Nanobody variants against FK506-binding protein 2 of Podospora anserina

Target, the FKBP-type PPIase domain: GDKINVHYKGTLKSNGEKFDSSYDRQSPFSFKLGAGMVIKGWDEGLVDMCIGEKRTLTIGPSYGYGDRNVGPIPAGSTLVFETELVGIE

Starting nanobody: QLQLVESGGGLVQAGGSLRLSCTASGSTWAMGWFRQGPGKEREFVAYIYFSGGIIYYADSVKGRFTISRDNAKNTLYLQMNSLKSEDTAVYYCAAKISILQRYPVWGKGTRVTVSS

The site was a hydrophobic pocket lined by target Y8, F29, V38, I39, W42, Y65 and F81, and bordered by F19, D20, R25, M37 and the V70–P72 loop. Binder residues 97–102 lay across it, with L100 inside, while binder W29, Y49 and I54 met the rim. Both chains are numbered sequentially, without an antibody numbering scheme.

Every structure and binding effect described here was computed, not measured. Each candidate was made from, and compared with, the best design so far, called the template.

1. R102→K was expected to leave the strength of the complex about unchanged. Lysine kept the main-chain hydrogen bond with target M37 and the contact with V38, but lost arginine's packing against M37 and its bond to the V38 backbone. Those extras apparently mattered little. The template retained R102.

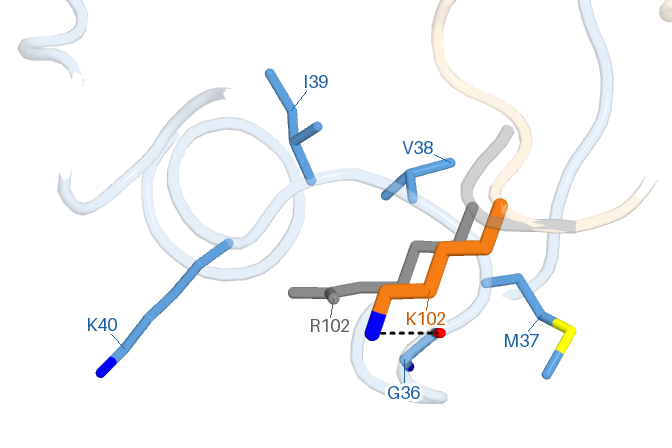
R102→K, with the old side chain in gray, the new in orange and target residues G36–K40 in blue. Throughout, dashed lines are the polar contacts of just the one model drawn; some don't hold up in repeat predictions, and the text doesn't count them.

2. The pair W29→N + S98→W was predicted to underperform the template. Binder W29 had rested against target D20 and P72 and bonded to the F19 backbone, while binder S98 hydrogen-bonded to target Y8. The candidate could not be placed reliably. Lost nonpolar surface at 29 or crowding at 98 could have been responsible.

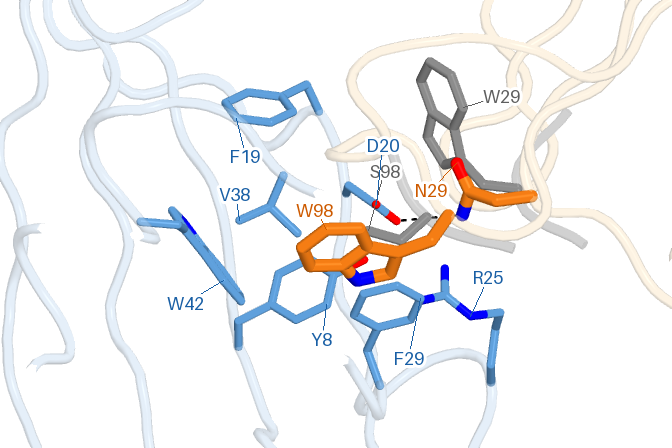
W29→N + S98→W with target Y8, F19, D20, R25 and F29.

3. Variant Y103→R showed essentially no change in computed affinity. The tyrosine had only grazed target G36, and arginine found no stable partner, suggesting that neither contributed much. Y103 stayed.

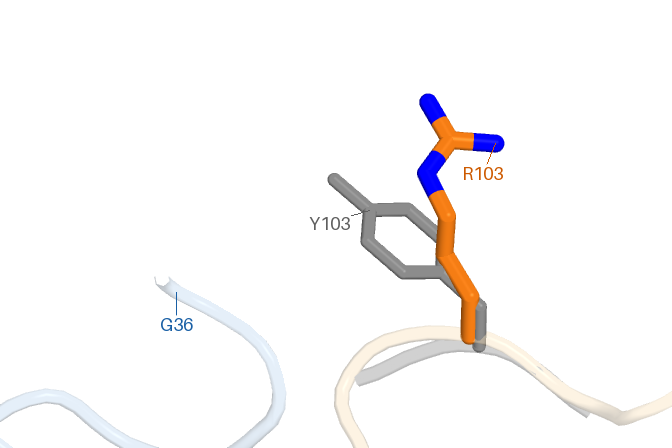
Y103→R with target G36.

4. With T28→W + L100→N, predicted affinity diminished. Binder T28 had merely brushed target R25, whereas L100 had filled the pocket among target Y8, F29, V38, I39, W42 and F81. No dependable pose emerged. Burying a polar amide was the likelier cost, although the substitutions were not separated.

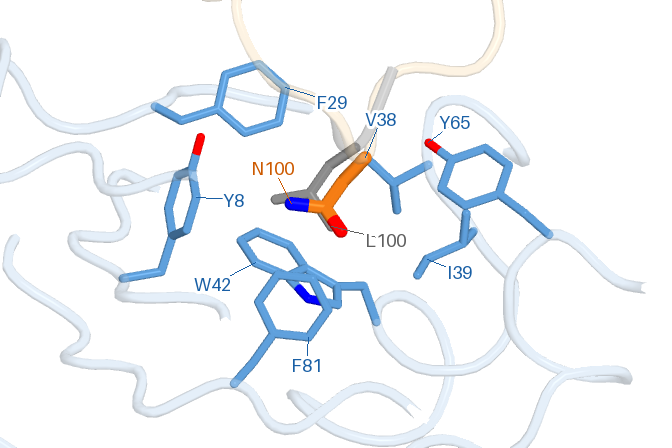
L100→N among target Y8, F29, V38, I39, W42 and F81.

5. For W29→S + L100→Y, modelled binding was lower, and the binding geometry was uncertain. Serine offered little to replace the indole against target D20 and P72, and tyrosine brought a rigid, hydroxyl-bearing ring to a space that had held leucine. Either could have hurt.

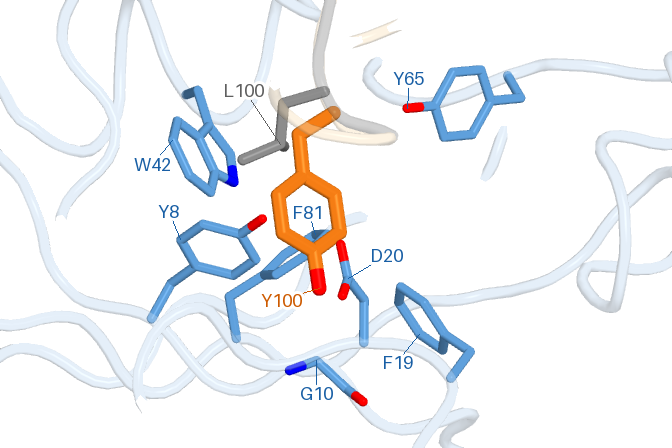
L100→Y with target Y8, F19, D20, W42, Y65 and F81.

6. Introducing I54→V + I99→M lowered the predicted affinity. Binder I54 had touched target P72, and I99 had nestled among target F19, D20, Y65, V70 and I73. Both replacements were nonpolar, yet no convincing complex resulted, so size or shape probably mattered at one or both positions.

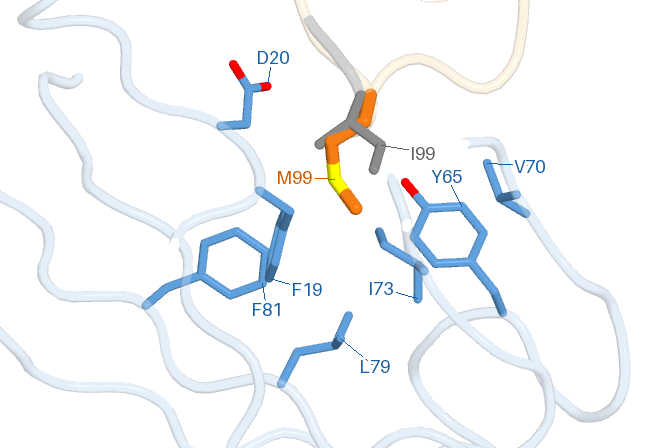
I99→M among target F19, D20, Y65, V70 and I73.

7. W29→Y + L100→Y was expected to weaken the complex. Keeping an aromatic ring at binder position 29, which faced target D20 and P72, did not restore a reliable pose. Suspicion fell on the tyrosine at 100, shared with candidate 5 and perhaps too large or polar for the pocket, though its effect was not isolated.

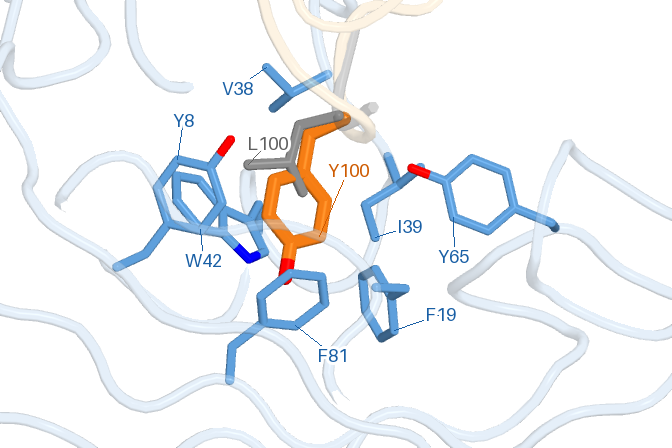
L100→Y laid onto the template's pose, with target Y8, V38, I39, W42, Y65 and F81.

8. The pair I99→R + L100→V underperformed the template in the prediction and had no well-defined placement. It put a long cationic side chain where isoleucine had met a largely nonpolar surface, and shortened the residue in the pocket. Any attraction to nearby target D20 appeared insufficient, but the loss could not be apportioned from this candidate alone.

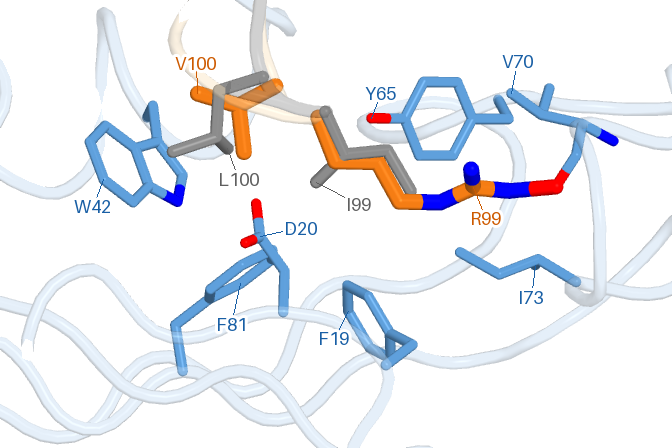
I99→R + L100→V with target F19, D20, W42, Y65, V70, I73 and F81.

9. Variant W29→F gave a gain in computed affinity and became the template. Phenylalanine still lay against target D20 and P72 but lacked the indole NH, and binder S51 took over the hydrogen bond to the target F19 backbone. Binder I54 also reached target G71, while I99 lost its packing against target Y65. The smaller ring may have let its neighbours settle better on the rim.

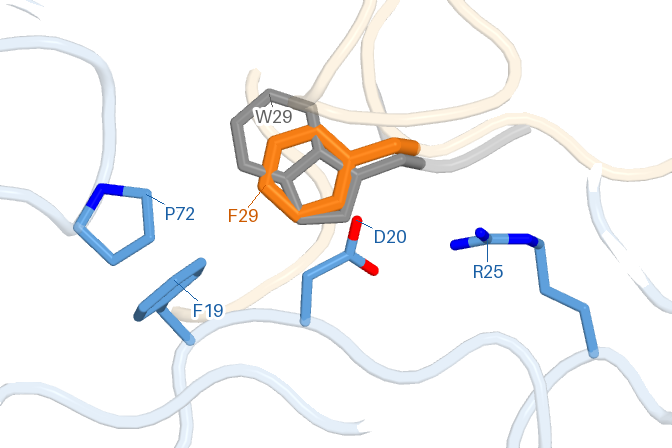
W29→F with target F19, D20, R25 and P72.

10. With Y49→N, predicted affinity fell sharply. The tyrosine had lain along target V70 and G71, and without it no trustworthy pose was found. A short polar amide probably could not replace the broad ring as a support against this loop.

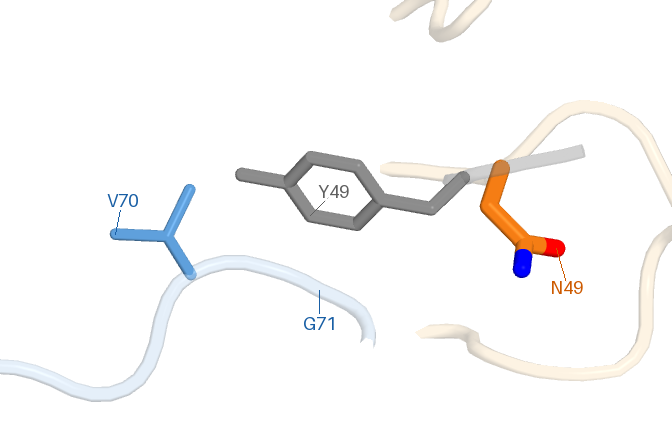
Y49→N laid onto the template's pose, with target V70 and G71.

11. For L100→P, modelled binding was lower. Proline kept the main-chain bond with target I39 and still touched Y8, F29 and W42, but gave up packing against V38, I39 and F81, and a backbone hydrogen bond to Y65. New contacts from binder S98 and I99 did not compensate, which suggested that the compact ring filled the pocket poorly.

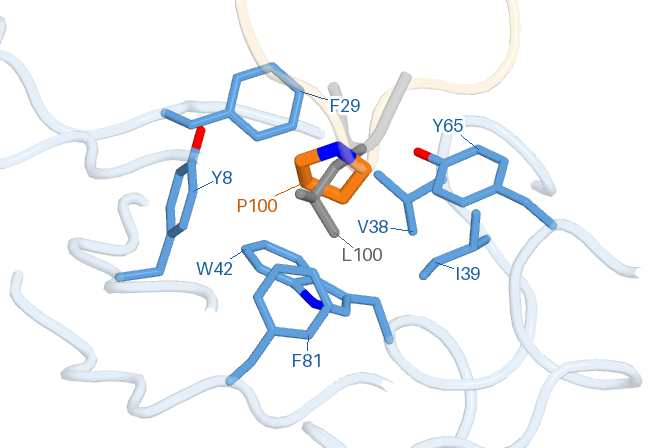
L100→P among target Y8, F29, V38, I39, W42, Y65 and F81.

12. Introducing L100→V raised the predicted affinity, and it was carried forward. Valine lost the contact with target Y8 and the bond to Y65 but, unlike proline, held the rest of the pocket, while binder S98 gained packing against target Y8. The shorter branched side chain may have fitted more comfortably. In hindsight, arginine was the likelier liability in candidate 8, although the template had since changed.

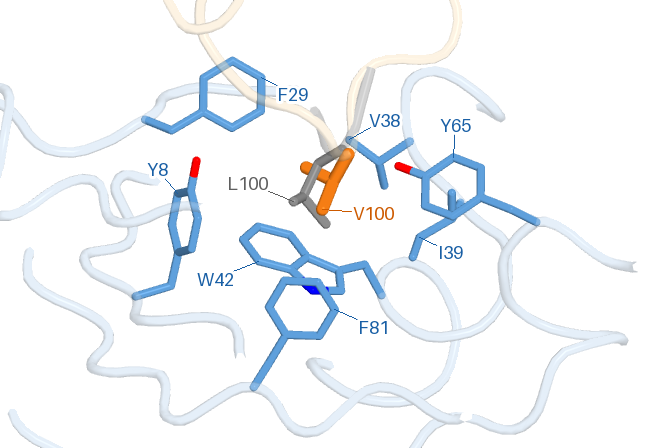
L100→V among target Y8, F29, V38, I39, W42, Y65 and F81.

13. T28→Q was expected to leave the complex about as strong as before. Glutamine, like threonine, only skimmed target R25, so its extra reach seemed to add nothing. T28 remained.

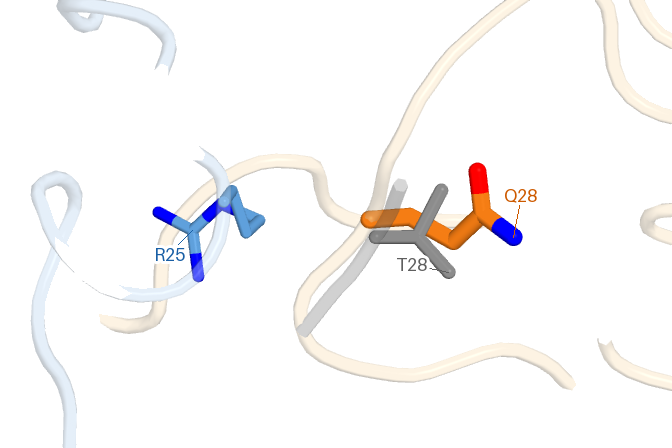
T28→Q with target R25.

14. The substitution S98→H was predicted to underperform the template. Histidine preserved serine's contacts with target Y8 and F29 and added a hydrogen bond to R25. However, binder S51 lost its bond to target F19, I97 parted from target F29, and V100 from target V38. Accommodating the ring apparently cost more elsewhere than the new bond returned.

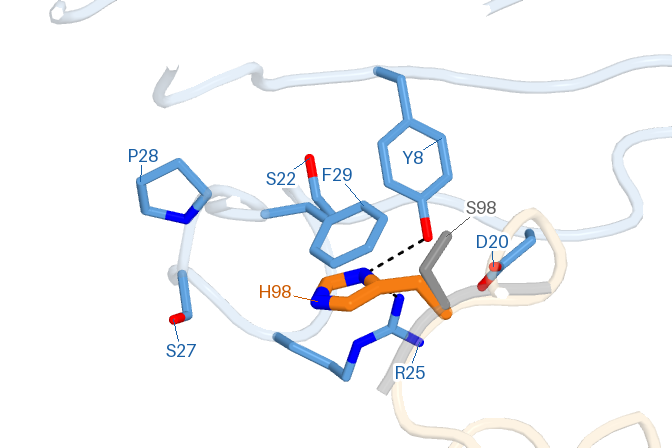
S98→H with target Y8, D20, R25 and F29.

15. Variant S51→I + I99→A gave a gain in computed affinity, and both substitutions entered the template. Binder I51 exchanged serine's hydrogen bond for packing against target K18 and F19. Binder A99 no longer pressed on target Y65, V70 or I73, but still touched F19 and D20 and kept its backbone bonds to D20 and Y65. Binder S98 lost its packing against target Y8. The main chain at 99 thus seemed more important than its bulk, though neither substitution could be credited alone.

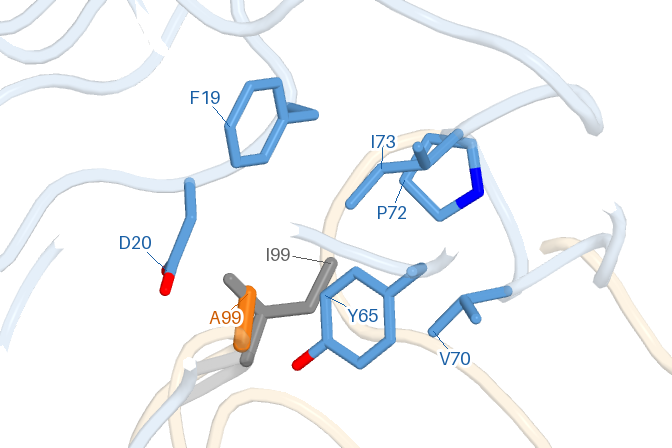
I99→A with target F19, D20, Y65, V70 and I73.

16. With T28→P + Y103→P, predicted affinity diminished. Binder P28 lost threonine's faint contact with target R25, while P103 met target M37 where tyrosine had grazed G36. Binder R102 gained target I39, but binder S27 and I51 slipped from target R25 and K18, respectively. Proline restricts the backbone, and either one may have shifted its loop unfavourably.

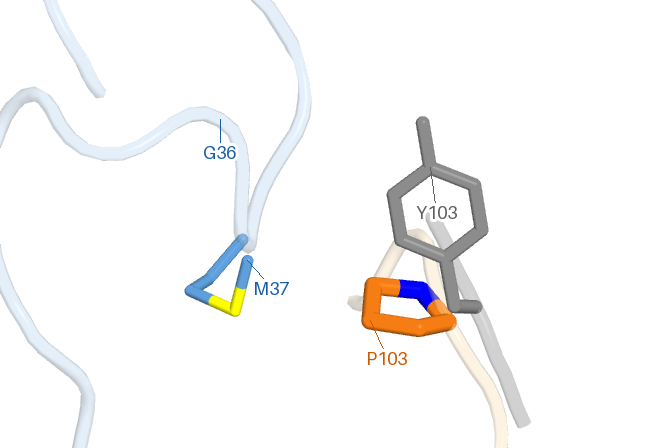
Y103→P with target G36 and M37.

17. For the binder substitutions F29→I + Y56→F, modelled binding was higher, and both were kept. Binder I29 held target D20 but released P72, and F56 retained only a trace of tyrosine's contact with target G71. Binder Y47 and Y49 gained hydrogen bonds to the backbones of target G71 and F19, respectively, as Y49 left target V70. These bonds may have outweighed the lost packing, but the share of each substitution was unknown.

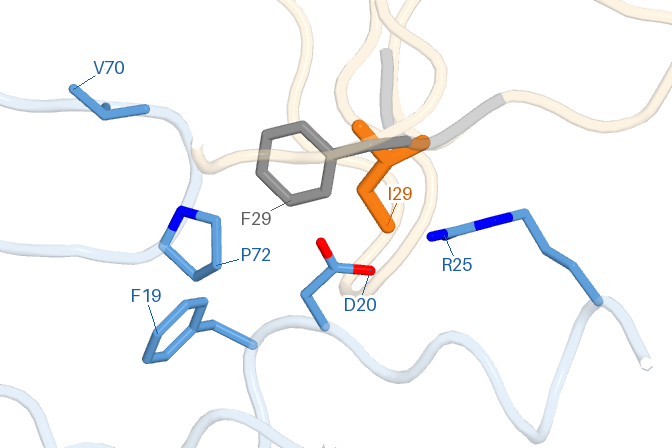
Binder F29→I with target F19, D20, R25, V70 and P72.

Candidate 17 was the best overall, with a confidently modelled interface and far better predicted binding than the start. It differed from the start by W29→I + S51→I + Y56→F + I99→A + L100→V.

Final nanobody: QLQLVESGGGLVQAGGSLRLSCTASGSTIAMGWFRQGPGKEREFVAYIYFIGGIIFYADSVKGRFTISRDNAKNTLYLQMNSLKSEDTAVYYCAAKISAVQRYPVWGKGTRVTVSS

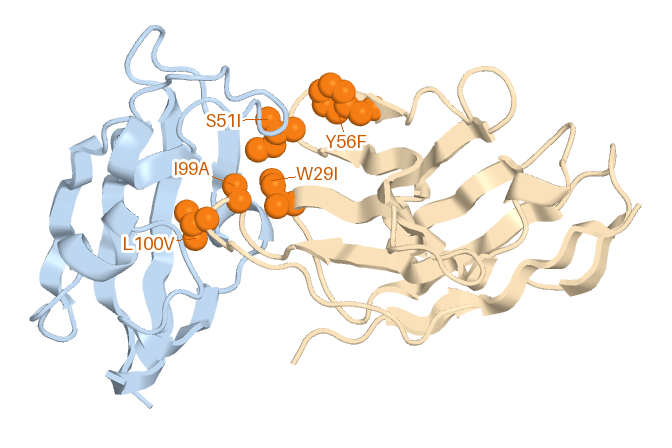
The final complex, with the target in pale blue, the binder in pale orange and the side chains that differ from the start as orange spheres.

Against this target, the predictions favoured a branched aliphatic residue in the pocket, with valine at binder position 100 ahead of leucine, and leucine ahead of proline. They favoured small neighbours: serine at 98, bonded to target Y8, and alanine at 99, as tested together with isoleucine at 51. Much of the recognition used the binder's main chain, with hydrogen bonds from 97 to target R25, 99 to D20 and Y65, 100 to I39 and Y65, and 102 to M37.

At the rim, they favoured keeping binder Y49 against the target's V70–P72 loop, with a hydrophobic residue smaller than tryptophan at 29. Glutamine at 28, lysine at 102 and arginine at 103 were tolerated without benefit. The clearest things to avoid were asparagine at 49, then histidine at 98 and proline at 100. On the weaker evidence of paired substitutions, the predictions also disfavoured small polar residues at 29, tryptophan at 98, long side chains at 99, asparagine or tyrosine at 100, and prolines at 28 and 103.